# Editing a nanobody against a Chitinophaga DUF2750 domain-containing protein

Target, a DUF2750 domain-containing protein from Chitinophaga: MISEKEINALINQDANIRFEYTVKRIADFELVWVIEKAEKFILLGDNFGNYIFPIWPFKEFAEIFCVGEYADCRVSSIPLDEFLEVDIPHFREQGFKMSLFPLSTGKGGVVDIEMFLGVLGEELDKY

Starting nanobody, numbered sequentially along the chain: QVQLVESGGGLVQPGRSLRLSCAASGYTLSSALNAWYRQAPGKQRELVASISSRGTINYADSVKGRFTISRDNGKNTVYLQMNSLKPEDTAVYYCNVPLEDYWGQGTQVTVSS

This is the structural model for those sequences.
Amino acid sequence: MISEKEINALINQDANIRFEYTVKRIADFELVWVIEKAEKFILLGDNFGNYIFPIWPFKEFAEIFCVGEYADCRVSSIPLDEFLEVDIPHFREQGFKMSLFPLSTGKGGVVDIEMFLGVLGEELDKY
Amino acid sequence: QVQLVESGGGLVQPGRSLRLSCAASGYTLSSALNAWYRQAPGKQRELVASISSRGTINYADSVKGRFTISRDNGKNTVYLQMNSLKPEDTAVYYCNVPLEDYWGQGTQVTVSS
Repeated sequence: MISEKEINALINQDANIRFEYTVKRIADFELVWVIEKAEKFILLGDNFGNYIFPIWPFKEFAEIFCVGEYADCRVSSIPLDEFLEVDIPHFREQGFKMSLFPLSTGKGGVVDIEMFLGVLGEELDKY
Repeated sequence: QVQLVESGGGLVQPGRSLRLSCAASGYTLSSALNAWYRQAPGKQRELVASISSRGTINYADSVKGRFTISRDNGKNTVYLQMNSLKPEDTAVYYCNVPLEDYWGQGTQVTVSS
């Protein structure tokens, strides 16, 4: 469970800080938080036709995203090993990009899957 | 006004080396994730190397052991040292700040006998 002070501190940080925080927490807790509607993962879109898979380090942050057009989404978690072994290969085949810790304000950093895997892999290797 | 300017590309023979530079103005590279991408004719752009604000480095498998990414914070510049170049490395190389979607205009690298 994450405190209200930590929540407020992180949601006001830029995308680089939120990205690095997310990688560390996913590696540490080995859970990926996602949003769903009707038991299907929700994807974000951009103006160029790219699909973007959003993930969060904690439930509370994904819940903050679920406002406006996402208000009817539900938050769920995926074990990291399942995410990497089952979901990532599918995302790769579909050409999805990823966003770590997006905010509902519309601006968020987007990375390709190989960038995410590389940075996460380096964090996992610290043990 | 953010600008990323690549330099150091050129035509070289297989087995030789090149060093690419990416100088930034209007933005502090040390505070962000930095990357080199490349795009060969008729292919999708692909990640080559990245370096995080904390200095964590990642390489594409195809260049691992041959390429080295580094950053000089005093010069606000990111480098890509490319050793043992192969014809397959022929591409336009782009400097990028992924989370801000800043891109340089690219520099051509051609490896040919």

All structures and outcomes here were computed from models of the binding interface, not measured.

## Step 1: P98Q

Pro98, in the binder's CDR3, only grazed the target's Val110, Val111 and Met115. The binder bearing P98Q was predicted to perform like the parent sequence, so the edit was left out. Gln98 hydrogen-bonded to the target's Asp112, but the binder's Leu47 and Ser50 came off Met115 as contacts shifted. The gains and losses may have cancelled.

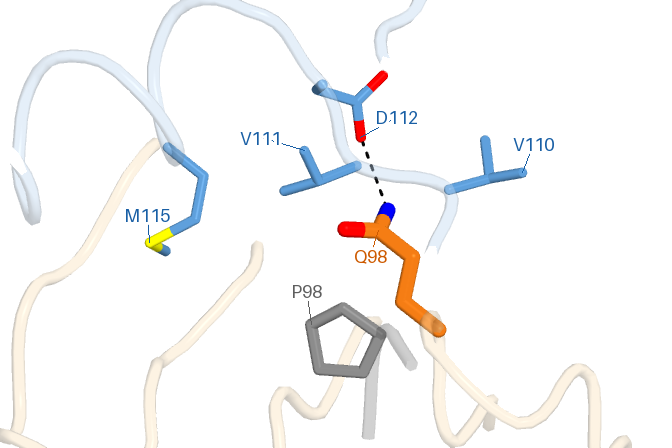
P98Q, with the old side chain in gray, the new one in orange, and the target's Val110, Val111, Asp112 and Met115 in blue. Throughout, dashed lines are the polar contacts of just the one model drawn; the discussion ignores those that don't recur across predictions.

## Step 2: L33E

Leu33 in CDR1 rested against the target's Phe19 and Met115, and its backbone hydrogen-bonded to Asn16. In terms of predicted binding, L33E was a large setback from the parent sequence and was dropped. No reliable bound arrangement emerged. Burying a carboxylate against hydrophobic side chains probably cost too much, since it would shed water without finding a partner.

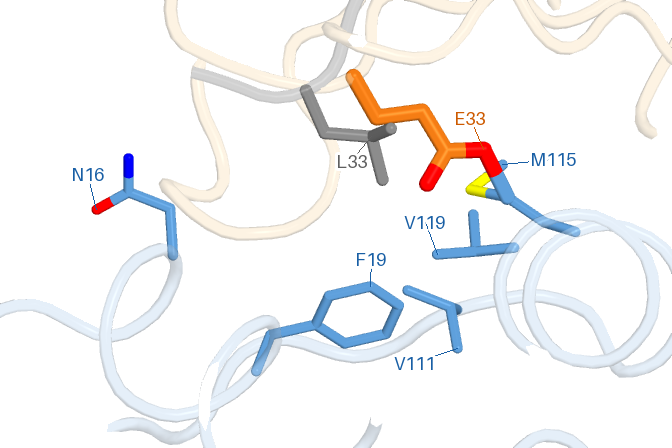
L33E with the target's Asn16, Phe19, Val111, Met115 and Val119.

## Step 3: L99I

Leu99 in CDR3 lay against the target's Ala15, Asn16, Phe19, Gly109 and Val111. For binding the target, L99I presumably made the binder superior to the parent sequence, and it was carried forward. Ile99 touched the same residues, while the binder's Leu33 lost its backbone hydrogen bond to Asn16. The contacts do not explain the gain, though isoleucine's branching nearer the backbone may have fitted this mostly nonpolar patch better.

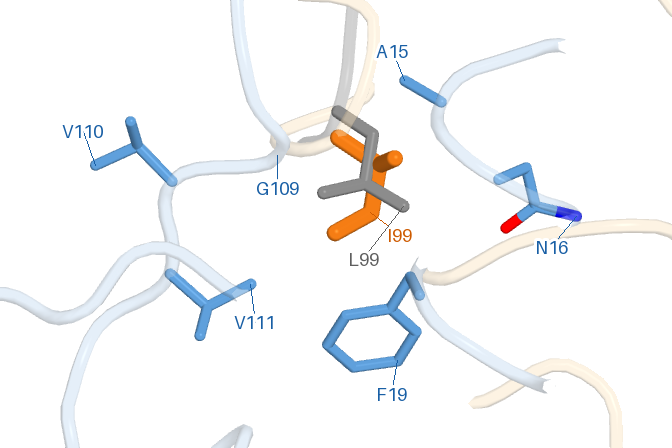
L99I with the target's Ala15, Asn16, Phe19, Gly109, Val110 and Val111.

## Step 4: G55R

Gly55 in CDR2 made only glancing contact with the target's Glu122. The G55R variant kept its predicted affinity, and the parent sequence stayed as it was. Arg55 found no lasting partner on the target. A positive charge near an acidic surface apparently earned nothing unless it was placed to pair with it.

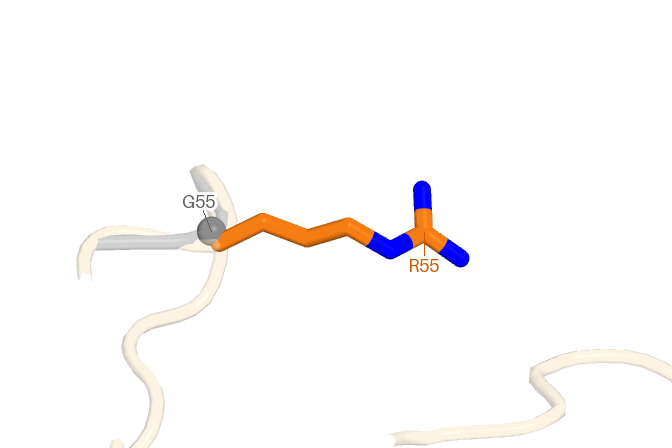
G55R, with the old binder laid onto the new pose and no target residue close enough to draw.

## Step 5: S52K

Let's talk about S52K, which replaced a CDR2 serine that hydrogen-bonded to the target's Glu122. It hurt predicted binding and was discarded. Lys52 leaned on the target's Glu20 and Val119 and formed a salt bridge with Glu123. That pairing evidently did not make up for losing the serine's bond and fitting a long side chain where a short one had been.

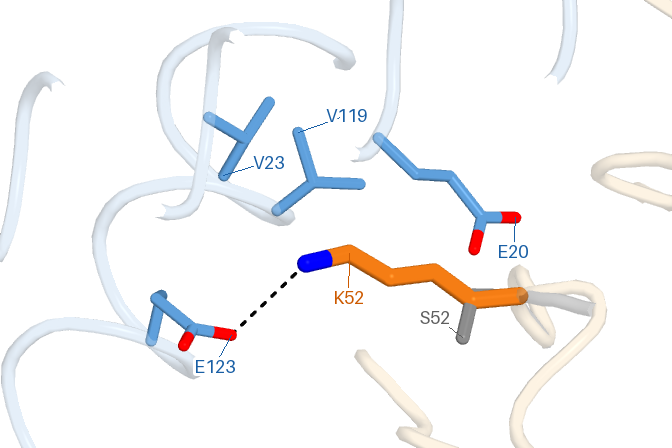
S52K with the target's Glu20, Val23, Val119 and Glu123, the old binder laid onto the new pose.

## Step 6: L33V

The binder's Leu33 still bridged the target's Phe19 and Met115. In the models, the binder bearing L33V underperformed the parent sequence, so leucine stayed. Val33 reached Met115 but not Phe19, and the binder's Ile99 came away from the target's Gly109. Together with L33E, this suggested that the position needed both hydrophobicity and reach.

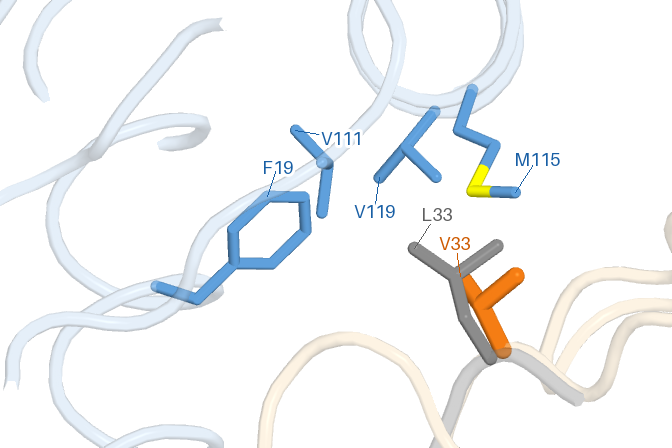
L33V with the target's Phe19, Val111, Met115 and Val119.

## Step 7: N58G

Asn58 in CDR2 sat against the target's Glu114 and hydrogen-bonded to its backbone. As far as computed binding went, N58G was a loss relative to the parent sequence and was not kept. Gly58 had no persistent contact with the target. Removing the side chain probably cost a useful hold on this helix, and glycine may also have loosened the binder's backbone.

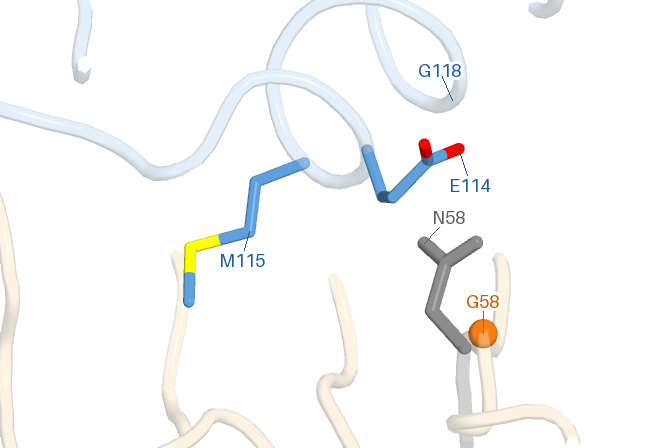
N58G with the target's Glu114, Met115 and Gly118.

## Step 8: S52F

This edit put an aromatic ring in place of the binder's Ser52, the hydrogen-bond partner of the target's Glu122. S52F presumably made the binder far inferior to the parent sequence at binding the target, and it was dropped. Phe52 pressed against the target's Phe19, Glu20 and Val119. As with lysine, new contacts did not seem to offset the added bulk and the missing hydroxyl.

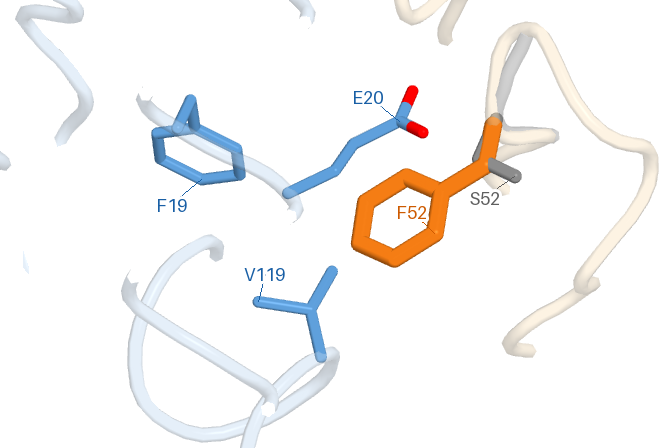
S52F with the target's Phe19, Glu20 and Val119, the old binder laid onto the new pose.

## Step 9: A35D

Ala35 in CDR1 just brushed the target's Met115. The A35D variant lost a great deal of predicted affinity and was set aside. The complex could not be modelled with confidence. Several binder side chains surrounded Met115, so aspartate likely brought an unpaired charge into a sheltered, nonpolar spot.

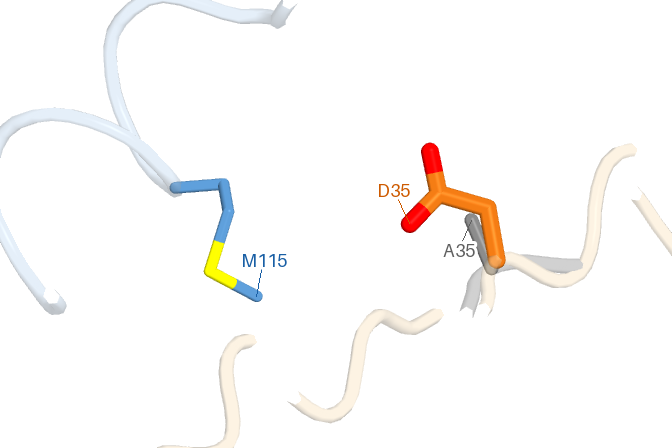
A35D with the target's Met115.

## Step 10: P98L

Now consider P98L, at a CDR3 proline that rested on the target's Met115 in the current parent sequence. It badly hurt predicted binding and was discarded. No dependable pose was found. Glutamine had been tolerated here in the starting design, so size or loss of the proline ring alone seemed an incomplete explanation. Leucine's branched shape may have fitted poorly.

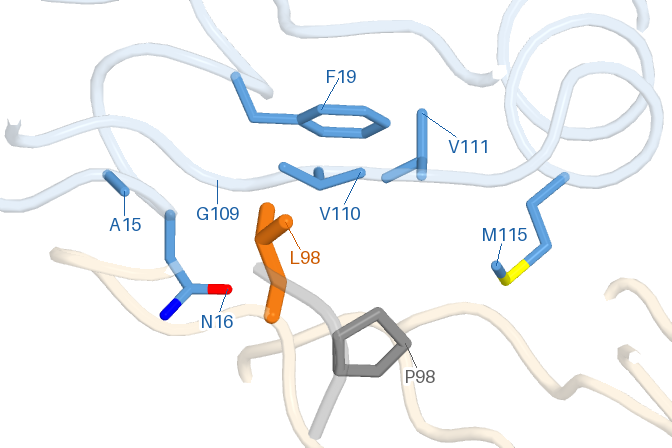
P98L with the target's Ala15, Asn16, Phe19, Gly109, Val110, Val111 and Met115.

## Step 11: P98E

Here glutamate replaced the same binder proline beside the target's Met115. The binder bearing P98E was predicted to fall far short of the parent sequence, and Pro98 remained. Again there was no trustworthy pose. Glutamate resembles glutamine in shape but cannot normally donate a hydrogen bond to the target's Asp112, and its charge would probably repel that residue.

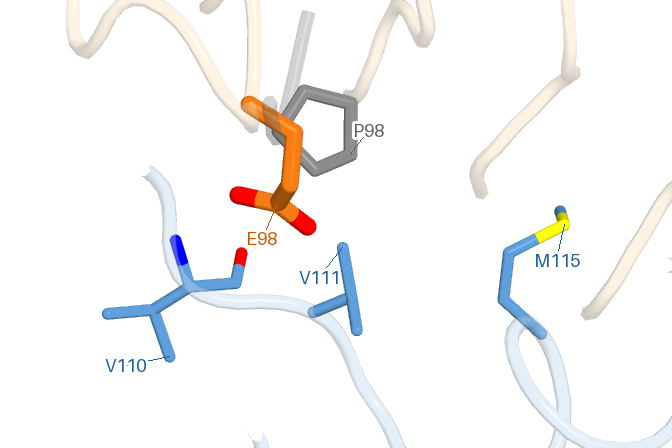
P98E with the target's Val110, Val111 and Met115.

## Step 12: E100G

The binder's Glu100, in CDR3, lightly touched the target's Asp14, Ala15 and Asn16. In terms of modelled binding, E100G was a major retreat from the parent sequence and was not adopted. The binder had no well-defined placement. Such faint contacts hardly explain the loss, so the glutamate may have helped shape the short loop carrying Ile99.

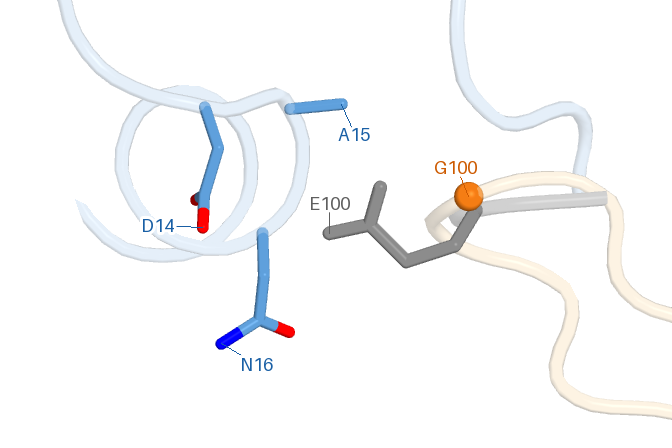
E100G with the target's Asp14, Ala15 and Asn16.

## Step 13: S52H

Histidine took the place of the binder's Ser52, which hydrogen-bonded to the target's Glu122. For binding the target, S52H presumably left the binder much worse than the parent sequence, and serine was retained.

His52 hydrogen-bonded to the target's Glu20 and lay against it and Val119. Meanwhile the binder's Leu33 left Phe19, and its Glu100 came near the like-charged Asp14. Charged, nonpolar and polar replacements had all fared worse, pointing to their larger size or the lost Glu122 bond as the shared problem.

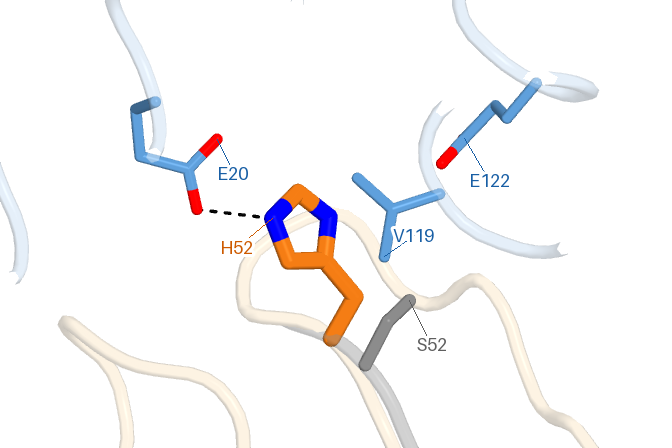
S52H with the target's Glu20, Val119 and Glu122.

## Step 14: E100S

This edit shortened the binder's Glu100, which skimmed the target's Asp14, Ala15 and Asn16, to serine. The E100S variant suffered a large drop in predicted affinity and was dropped. Ser100 hydrogen-bonded to Asn16, but the binder's Leu33 lost contact with the target's Phe19. As with glycine, removing the glutamate may have disturbed how the neighbouring residues sat.

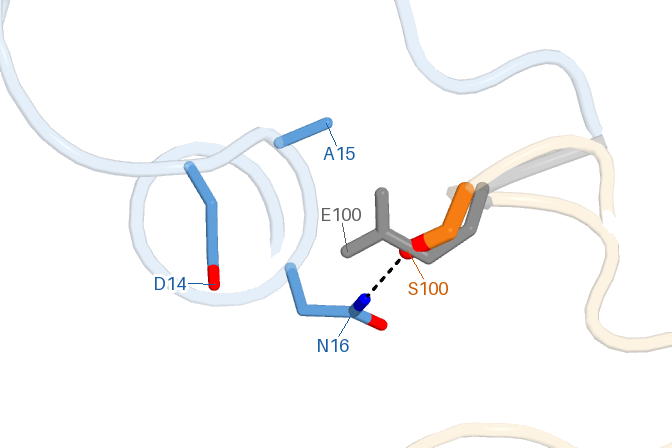
E100S with the target's Asp14, Ala15 and Asn16.

## Step 15: R54Y

Let's turn to R54Y. Arg54 in CDR2 touched the target's Glu122 and formed a salt bridge with Glu123, while lying close to the positively charged Lys24 and Lys126. The edit helped predicted binding and joined L99I in the parent sequence.

Tyr54 rested on the target's Glu20 and Lys24 and hydrogen-bonded to Glu123, and the binder's Thr56 gained a hydrogen bond to Lys126. A neutral ring probably suited this patch of mixed charges, keeping a polar link to the glutamate without repelling the lysines.

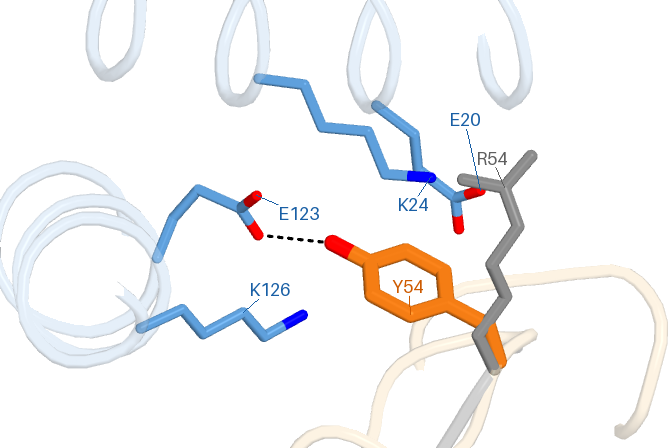
R54Y with the target's Glu20, Lys24, Glu123 and Lys126, the old binder laid onto the new pose.

## Step 16: N58Y

In the updated parent sequence, the binder's Asn58 lay against the target's Gly118 and Glu122. The binder bearing N58Y was computed to underperform that parent, so asparagine stayed. Tyr58 touched the same residues, but the binder's Tyr54 lost its hydrogen bond to Glu123. The ring may have nudged CDR2 out of place. With glycine also worse, a medium-sized side chain seemed to fit best.

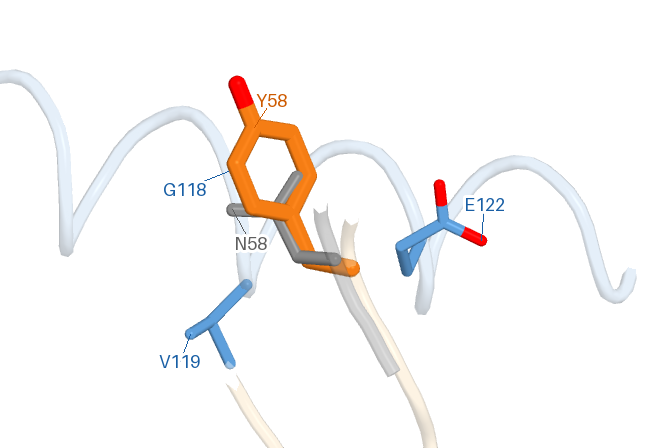
N58Y with the target's Gly118, Val119 and Glu122.

## Step 17: T56L

Thr56 in CDR2 contacted the target's Glu122 and hydrogen-bonded to Lys126. In terms of predicted binding, T56L was an improvement over the parent sequence, and it was kept alongside L99I/R54Y. Leu56 gave up the hydrogen bond and lay across Glu122, Glu123 and Lys126. Glutamate and lysine have nonpolar stems beneath their charged tips, and covering these was likely worth more than an exposed hydrogen bond.

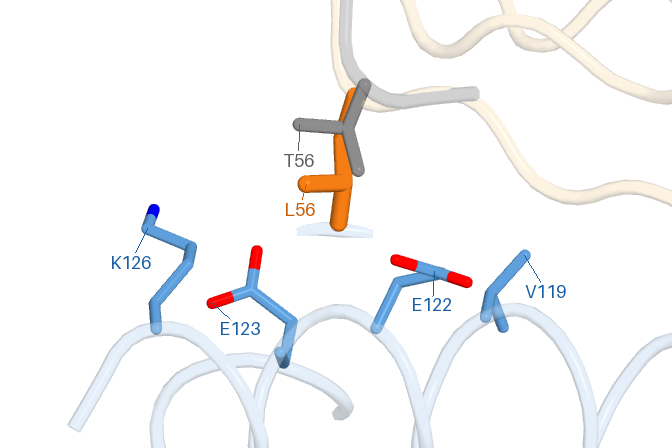
T56L with the target's Val119, Glu122, Glu123 and Lys126.

## Step 18: I99Y

The binder's Ile99 nestled against the target's Ala15, Asn16, Phe19 and Gly109. I99Y presumably made the binder far inferior to the parent sequence at binding the target, and it was discarded.

Tyr99 kept those contacts, added Val110 and Val111, and hydrogen-bonded to the target's backbone at Leu100 and Gly109. The binder's Leu33 also reached Val119. These richer contacts do not account for the loss. Possibly the ring could only be accommodated with strain, in a space better sized for leucine or isoleucine.

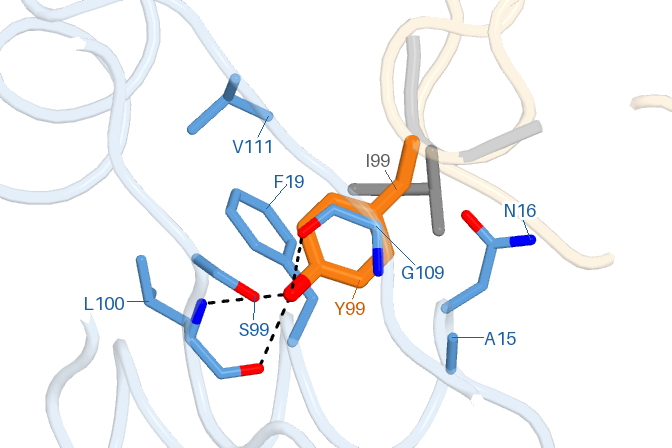
I99Y with the target's Ala15, Asn16, Phe19, Ser99, Leu100, Gly109 and Val111.

## Step 19: A32S

Ala32 in CDR1 sat against the target's Asn16. The A32S variant held its predicted affinity and was not carried forward. Ser32 made the same contact with no new hydrogen bond, and the binder's Leu33 picked up Val119. Either small side chain appeared to serve.

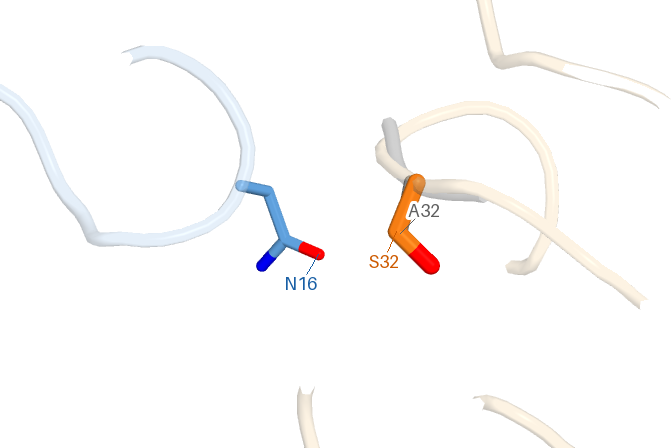
A32S with the target's Asn16.

## The resulting design

The best design carried R54Y/T56L/L99I. It had a confidently modelled interface and was predicted to bind far better than the starting nanobody.

Its sequence: QVQLVESGGGLVQPGRSLRLSCAASGYTLSSALNAWYRQAPGKQRELVASISSYGLINYADSVKGRFTISRDNGKNTVYLQMNSLKPEDTAVYYCNVPIEDYWGQGTQVTVSS

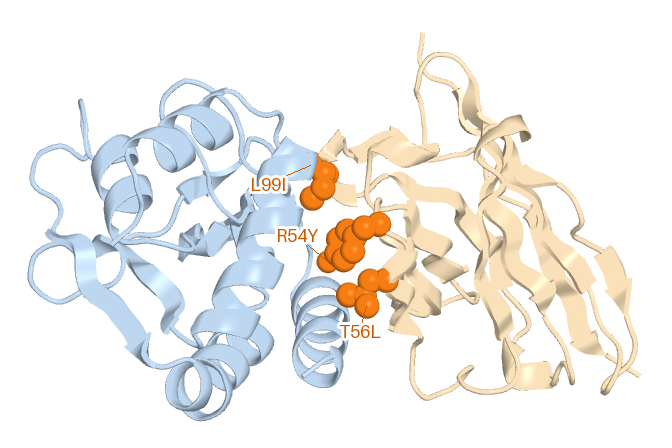
The whole final complex, with the target in pale blue, the binder in pale orange and the side chains changed from the start as orange spheres.

## What this target wants from a binder

The predictions favored well-fitted hydrophobic side chains around the target's Phe19 and Met115. The binder's Leu33 spanned both, Ile99 covered Phe19 and its neighbours, and Tyr37, Leu47, Ser50 and Pro98 surrounded Met115. Polar contacts bordered this core, with the binder's Tyr37 bonding to Asp112, Ser53 to Glu20, and Tyr27 and Glu100 to Asn16.

Along the target's charged helical surface of Glu20, Lys24, Glu122, Glu123 and Lys126, the models preferred neutral side chains that could lie across those residues: tyrosine at binder position 54 and leucine at 56. They also favored keeping a small serine at 52, asparagine at 58 and glutamate at 100.

The predictions disfavored acidic residues at binder positions 33, 35 and 98, a shorter side chain at 33 or 100, leucine at 98, and extra bulk at 52, 58 or 99. A new hydrogen bond or salt bridge was a poor guide by itself, since several edits gained one and still lost predicted affinity.